# Fitting a minibinder to a bacterial acetyltransferase

This site on a bacterial acetyltransferase poses a mixed chemical problem. An exposed strand offers backbone hydrogen bonds, while the neighboring helix and loops intersperse nonpolar side chains with charged ones. A binder has to accommodate both.

Target sequence: MSNSGGAPGRFEVLGENGFVVSDDAARIDMEVVHGYLTQSYWSAGISRAMVERACRHSLVLGVYSAEGAQVGFARVVTDRATFAYLCDVFVLESHRGKGLSKWLMEVLLAHPDLQGLRRFSLVTKDAHGLYAQYGFTPLKNPGGYMERHDPDVYRRT

Starting 67-residue minibinder: QEDEVKARIRVENEVYEFTNPDAFRRAFRKLLRRGELAIARLAIIVFRDGEATEEAERELERFLRQQ

All structures and outcomes here are computed predictions, not measurements.

Initially, binder R8, R10 and E12 pair their backbones with target L14, E12 and R10, respectively. The binder's second helix rests against target F11 and the helix bearing E106, V107 and A110. Replacements always refer to the binder, and each candidate is compared with the baseline, the best design so far.

## The paired strands

Problem: What does R8Q/V11I do?

Solution: It is predicted to be strongly deleterious. In the baseline, binder R8 lies against target L14 and binder V11 against target F11, but the candidate has no reliable docked position. Losing arginine's charge or crowding the phenylalanine could be responsible.

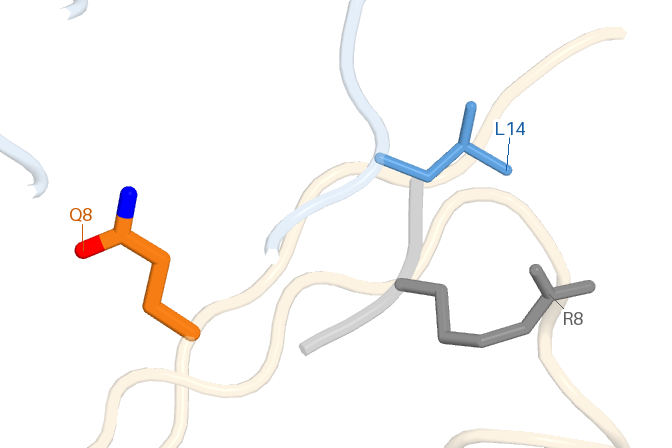
R8Q overlaid on the baseline pose near target L14, with the old side chain gray, the new one orange and target residues blue. Dashes in these pictures mark polar contacts in a single prediction; the discussion ignores those that don't recur across predictions.

Problem: How does R10L/E12D fare?

Solution: The pair is predicted to be severely deleterious. No convincing complex forms. Binder R10 ordinarily makes a salt bridge with target E12 and a hydrogen bond to the target G9 backbone, and leucine's side chain can supply neither. Aspartate keeps the charge that binder E12 presents to target R10, with less reach.

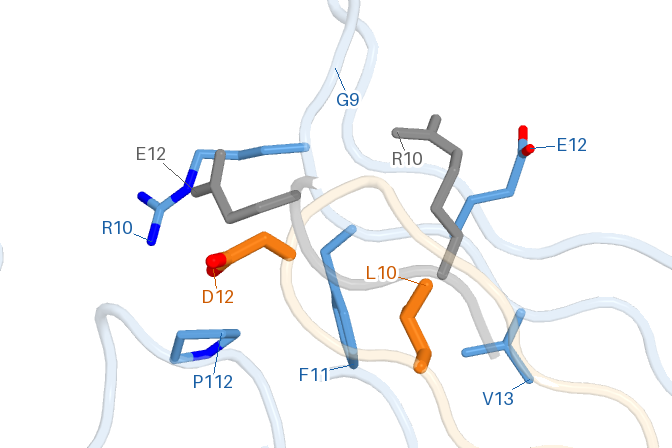
R10L/E12D overlaid on the baseline pose beside target G9, R10 and E12.

Problem: What follows from Q1S/I9V?

Solution: This candidate is predicted to be deleterious. Binder position 1 stays off the interface, and valine keeps isoleucine's contact with target V13. Binder L42 trades target F11 for V13, suggesting a shift in nonpolar packing.

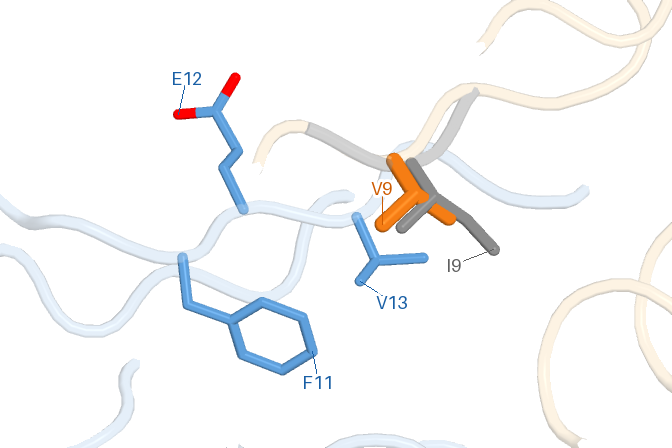
I9V with target F11, E12 and V13.

Problem: And K6R/I9V/E57M?

Solution: These replacements are also predicted to be deleterious. Binder R6 only grazes target L14 and G15, position 57 makes no lasting contact, and V9 still meets target V13. Binder I39 loses target A110 and L42 loses target F11, so looser helix packing may contribute.

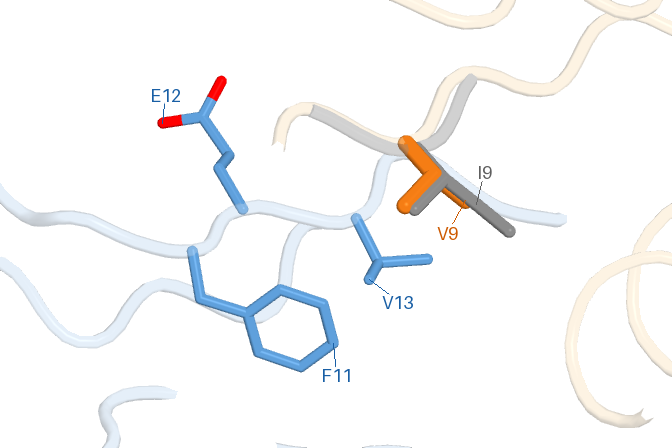
I9V beside target F11 and V13.

## The second helix and the N-terminal segment

Problem: What is the effect of K6R/L42M/E54R?

Solution: The effect is predicted to be deleterious. Binder R6 gains a salt bridge with target E16, while position 54 stays clear. Methionine retains leucine's contacts with the target helix but exchanges target F11 for V13, and binder I39 loses target A110. A new salt bridge does not guarantee a better design.

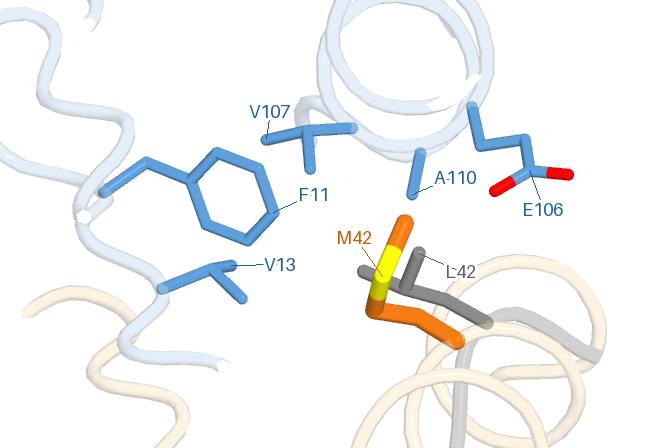
L42M among target F11, V13, E106, V107 and A110.

Problem: How does I9L/R10A/A38G compare?

Solution: It is predicted to be strongly deleterious. The model finds no dependable pose. Alanine removes arginine's polar reach, leucine reshapes the side chain facing target V13, and glycine removes the methyl group against target A110 and Q115. Their costs cannot be separated.

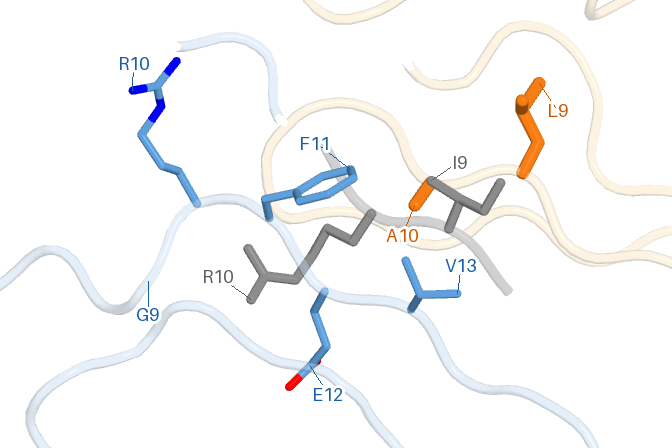
R10A and I9L overlaid on the baseline pose near target G9, E12 and V13.

Problem: What comes of E2N/V5K?

Solution: The change is predicted to be neutral. Neither new residue contacts the target steadily, and binder V5 only brushed target L14. A new salt bridge from binder R8 to target E12 may offset the packing that binder I39 and L42 lose against target A110 and F11, respectively.

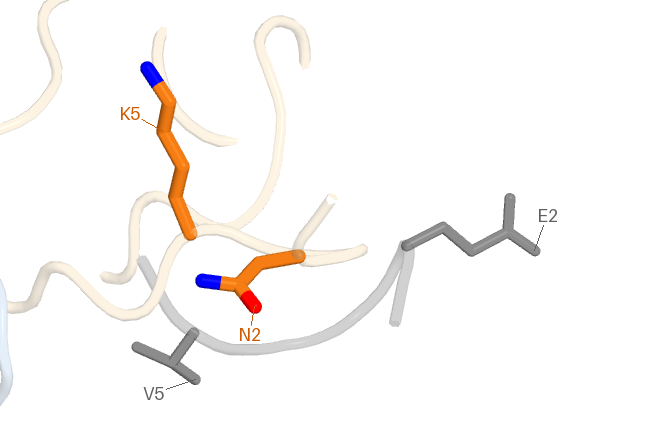
V5K and E2N with the old binder overlaid on the new pose and no target residue close enough to draw.

Problem: What about F18L/I39V?

Solution: This pair is predicted to be beneficial and becomes the baseline. Binder position 18 stays off the interface, and the smaller V39 keeps target F11 while releasing A110. Binder R10 loses its salt bridge with target E12, and L42 loses target F11. These contacts do not explain the gain.

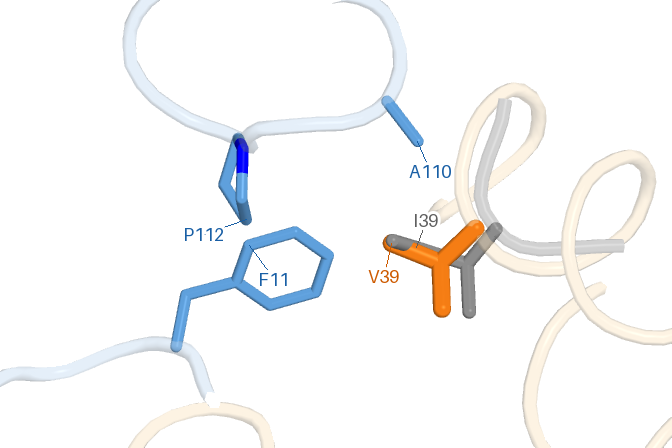
I39V near target F11, A110 and P112.

Problem: How does V5K/E14V/E36Y perform?

Solution: The trio is predicted to be beneficial, and all three carry forward. Binder Y36 packs against target P112, which glutamate only skimmed, and aromatic rings often sit well on proline. Binder K5 now rests against target E16, while position 14 makes no steady contact. Either new contact could help.

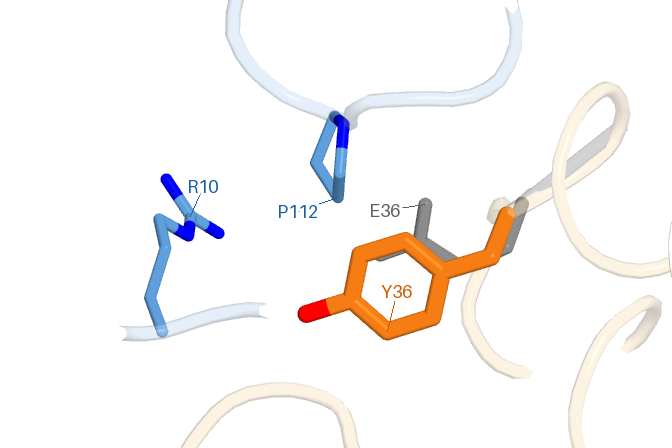
E36Y with target R10 and P112.

Problem: What does K6R/V15T/I45L change?

Solution: Overall it is predicted to be neutral, so the baseline stays. Binder position 6 keeps its backbone hydrogen bond to target E16, an interaction open to either side chain, and position 15 remains clear. Binder L45 sits more fully against target E106 and binder A7 adds a backbone hydrogen bond to target E16, without net benefit.

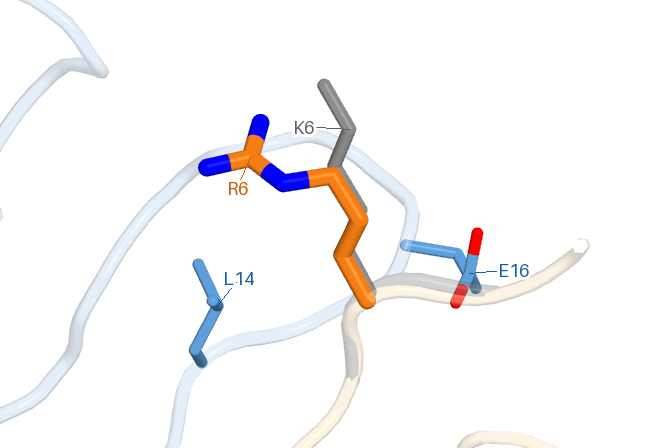
K6R near target L14 and E16.

## The helical face and the strand edge

Problem: What happens with N13D/A38G/V39T?

Solution: The combination is predicted to be severely deleterious. Binder G38 loses target A110 and scarcely reaches Q115, while T39 gives up target F11 and P112. Position 13 remains off the interface, and binder R10 loses its bond to target G9. Plausibly, glycine loosens the helix and threonine's hydroxyl suits the nonpolar patch poorly.

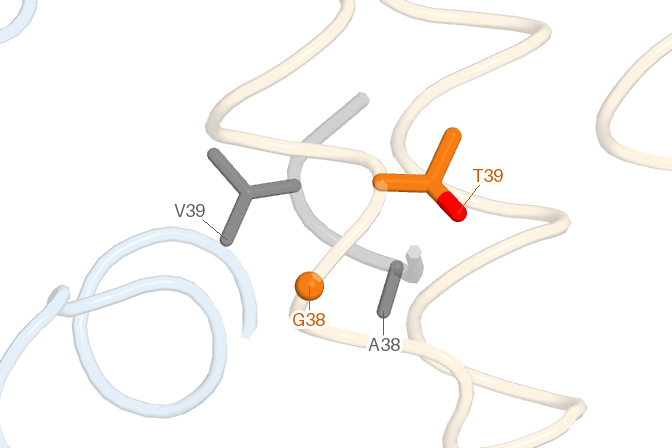
V39T and A38G with the old binder overlaid on the new pose and no target residue close enough to draw.

Problem: Where does L42M/L64K stand?

Solution: It is predicted to be deleterious. Binder M42 reaches target W103 but leaves V13, suggesting that the flexible chain fits differently from branched leucine. Position 64 makes no steady target contact, although lysine there could disturb the binder's fold.

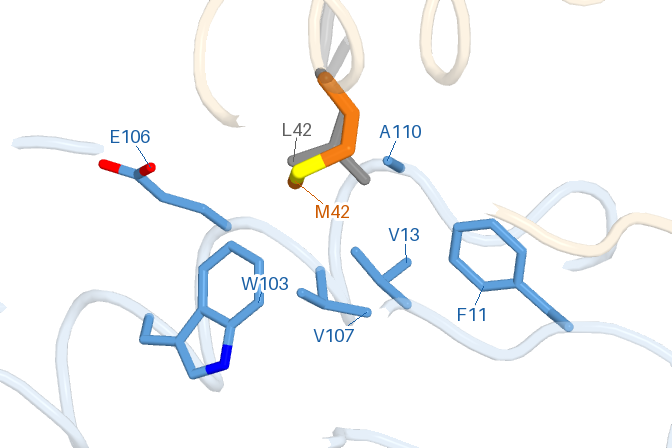
L42M amid target V13, W103, E106, V107 and A110.

Problem: What results from E2N/I9V?

Solution: The result is predicted to be neutral. Binder position 2 stays clear, and V9 touches target F11 as well as V13. Valine is thus tolerated here, so its earlier showings may reflect the accompanying replacements or the different baseline.

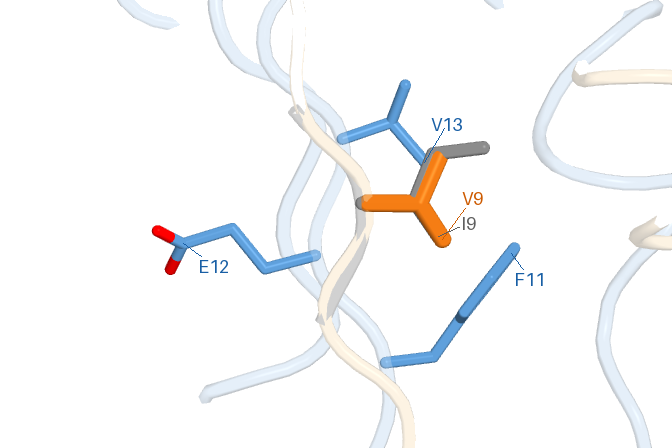
I9V alongside target F11 and V13.

Problem: How about K6R/L42M?

Solution: Together they are predicted to be deleterious. Binder R6 loses the backbone hydrogen bond to target E16, and M42 keeps target V107 and A110 but loses V13 and E106. Methionine is the likelier cause, since every candidate containing it falls behind, whereas K6R also appears in a neutral one.

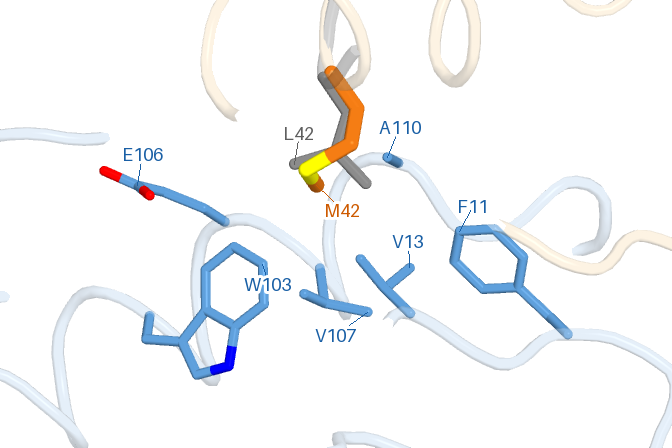
L42M facing target V13, E106, V107 and A110.

Problem: What does E12D/V46I bring?

Solution: This candidate is predicted to be beneficial and takes over as the baseline. Binder I46 packs against target W103, which valine only brushed, perhaps because the extra carbon closes a gap. Binder D12 preserves the backbone pairing and salt bridge with target R10, which points to R10L as the likelier liability in R10L/E12D. Binder K6 and A7 also gain contacts with target E16, and I9 with target F11.

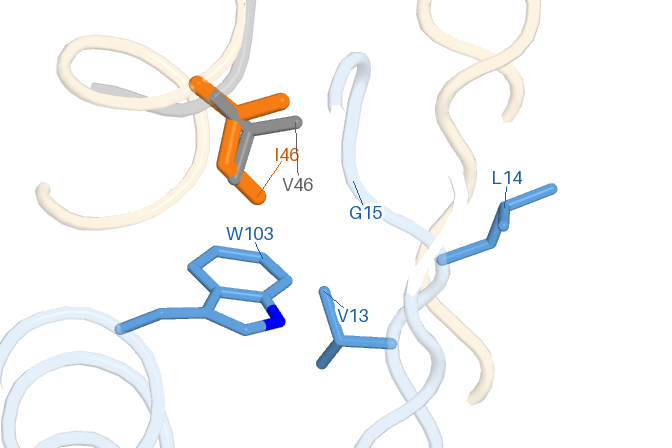
V46I near target V13, L14 and W103.

Problem: What is the outcome of A7L/L42H?

Solution: It is predicted to be strongly deleterious. No credible pose emerges. Leucine may be too bulky where binder A7 lies against target G15 and E16, and histidine brings a polar ring to the patch formed by target V13, V107 and A110. Either could disrupt the fit.

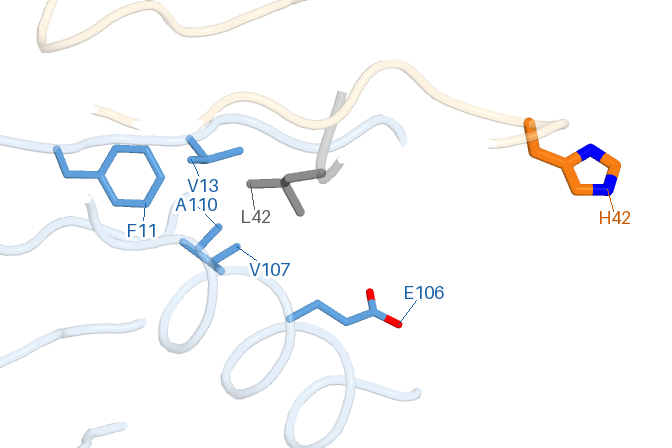
L42H overlaid on the baseline pose among target V13, E106, V107 and A110.

## The whole interface

The best design carries V5K/E12D/E14V/F18L/E36Y/I39V/V46I. It is predicted to be far better than the start, with a confidently modelled interface.

Final sequence: QEDEKKARIRVDNVVYELTNPDAFRRAFRKLLRRGYLAVARLAIIIFRDGEATEEAERELERFLRQQ

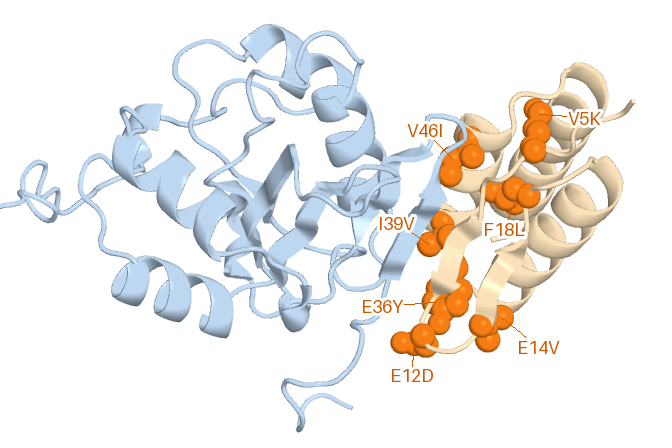
The final complex, with the target pale blue, the binder pale orange and side chains that differ from the start as orange spheres.

The predictions favor a binder strand paired with target R10, E12 and L14. That strand keeps arginine at binder positions 8 and 10, with I9 and V11 covering target V13 and F11. An acidic residue at binder position 12 complements target R10, and binder K5, K6 and a small A7 lie along target E16.

On the binder's second helix, they favor nonpolar side chains of fitting size: A38 against target A110 and Q115, V39 against target F11 and P112, L42 across target V13, V107 and A110, and I46 against target W103. Just before that helix, binder Y36 offers an aromatic face to target P112.

The predictions argue against removing binder R10, placing glycine at 38, or using methionine at 42. Polar residues at 39 or 42, extra bulk at 7 and R8Q/V11I also appear unfavorable. Because replacements come in groups, each single-position preference remains an inference.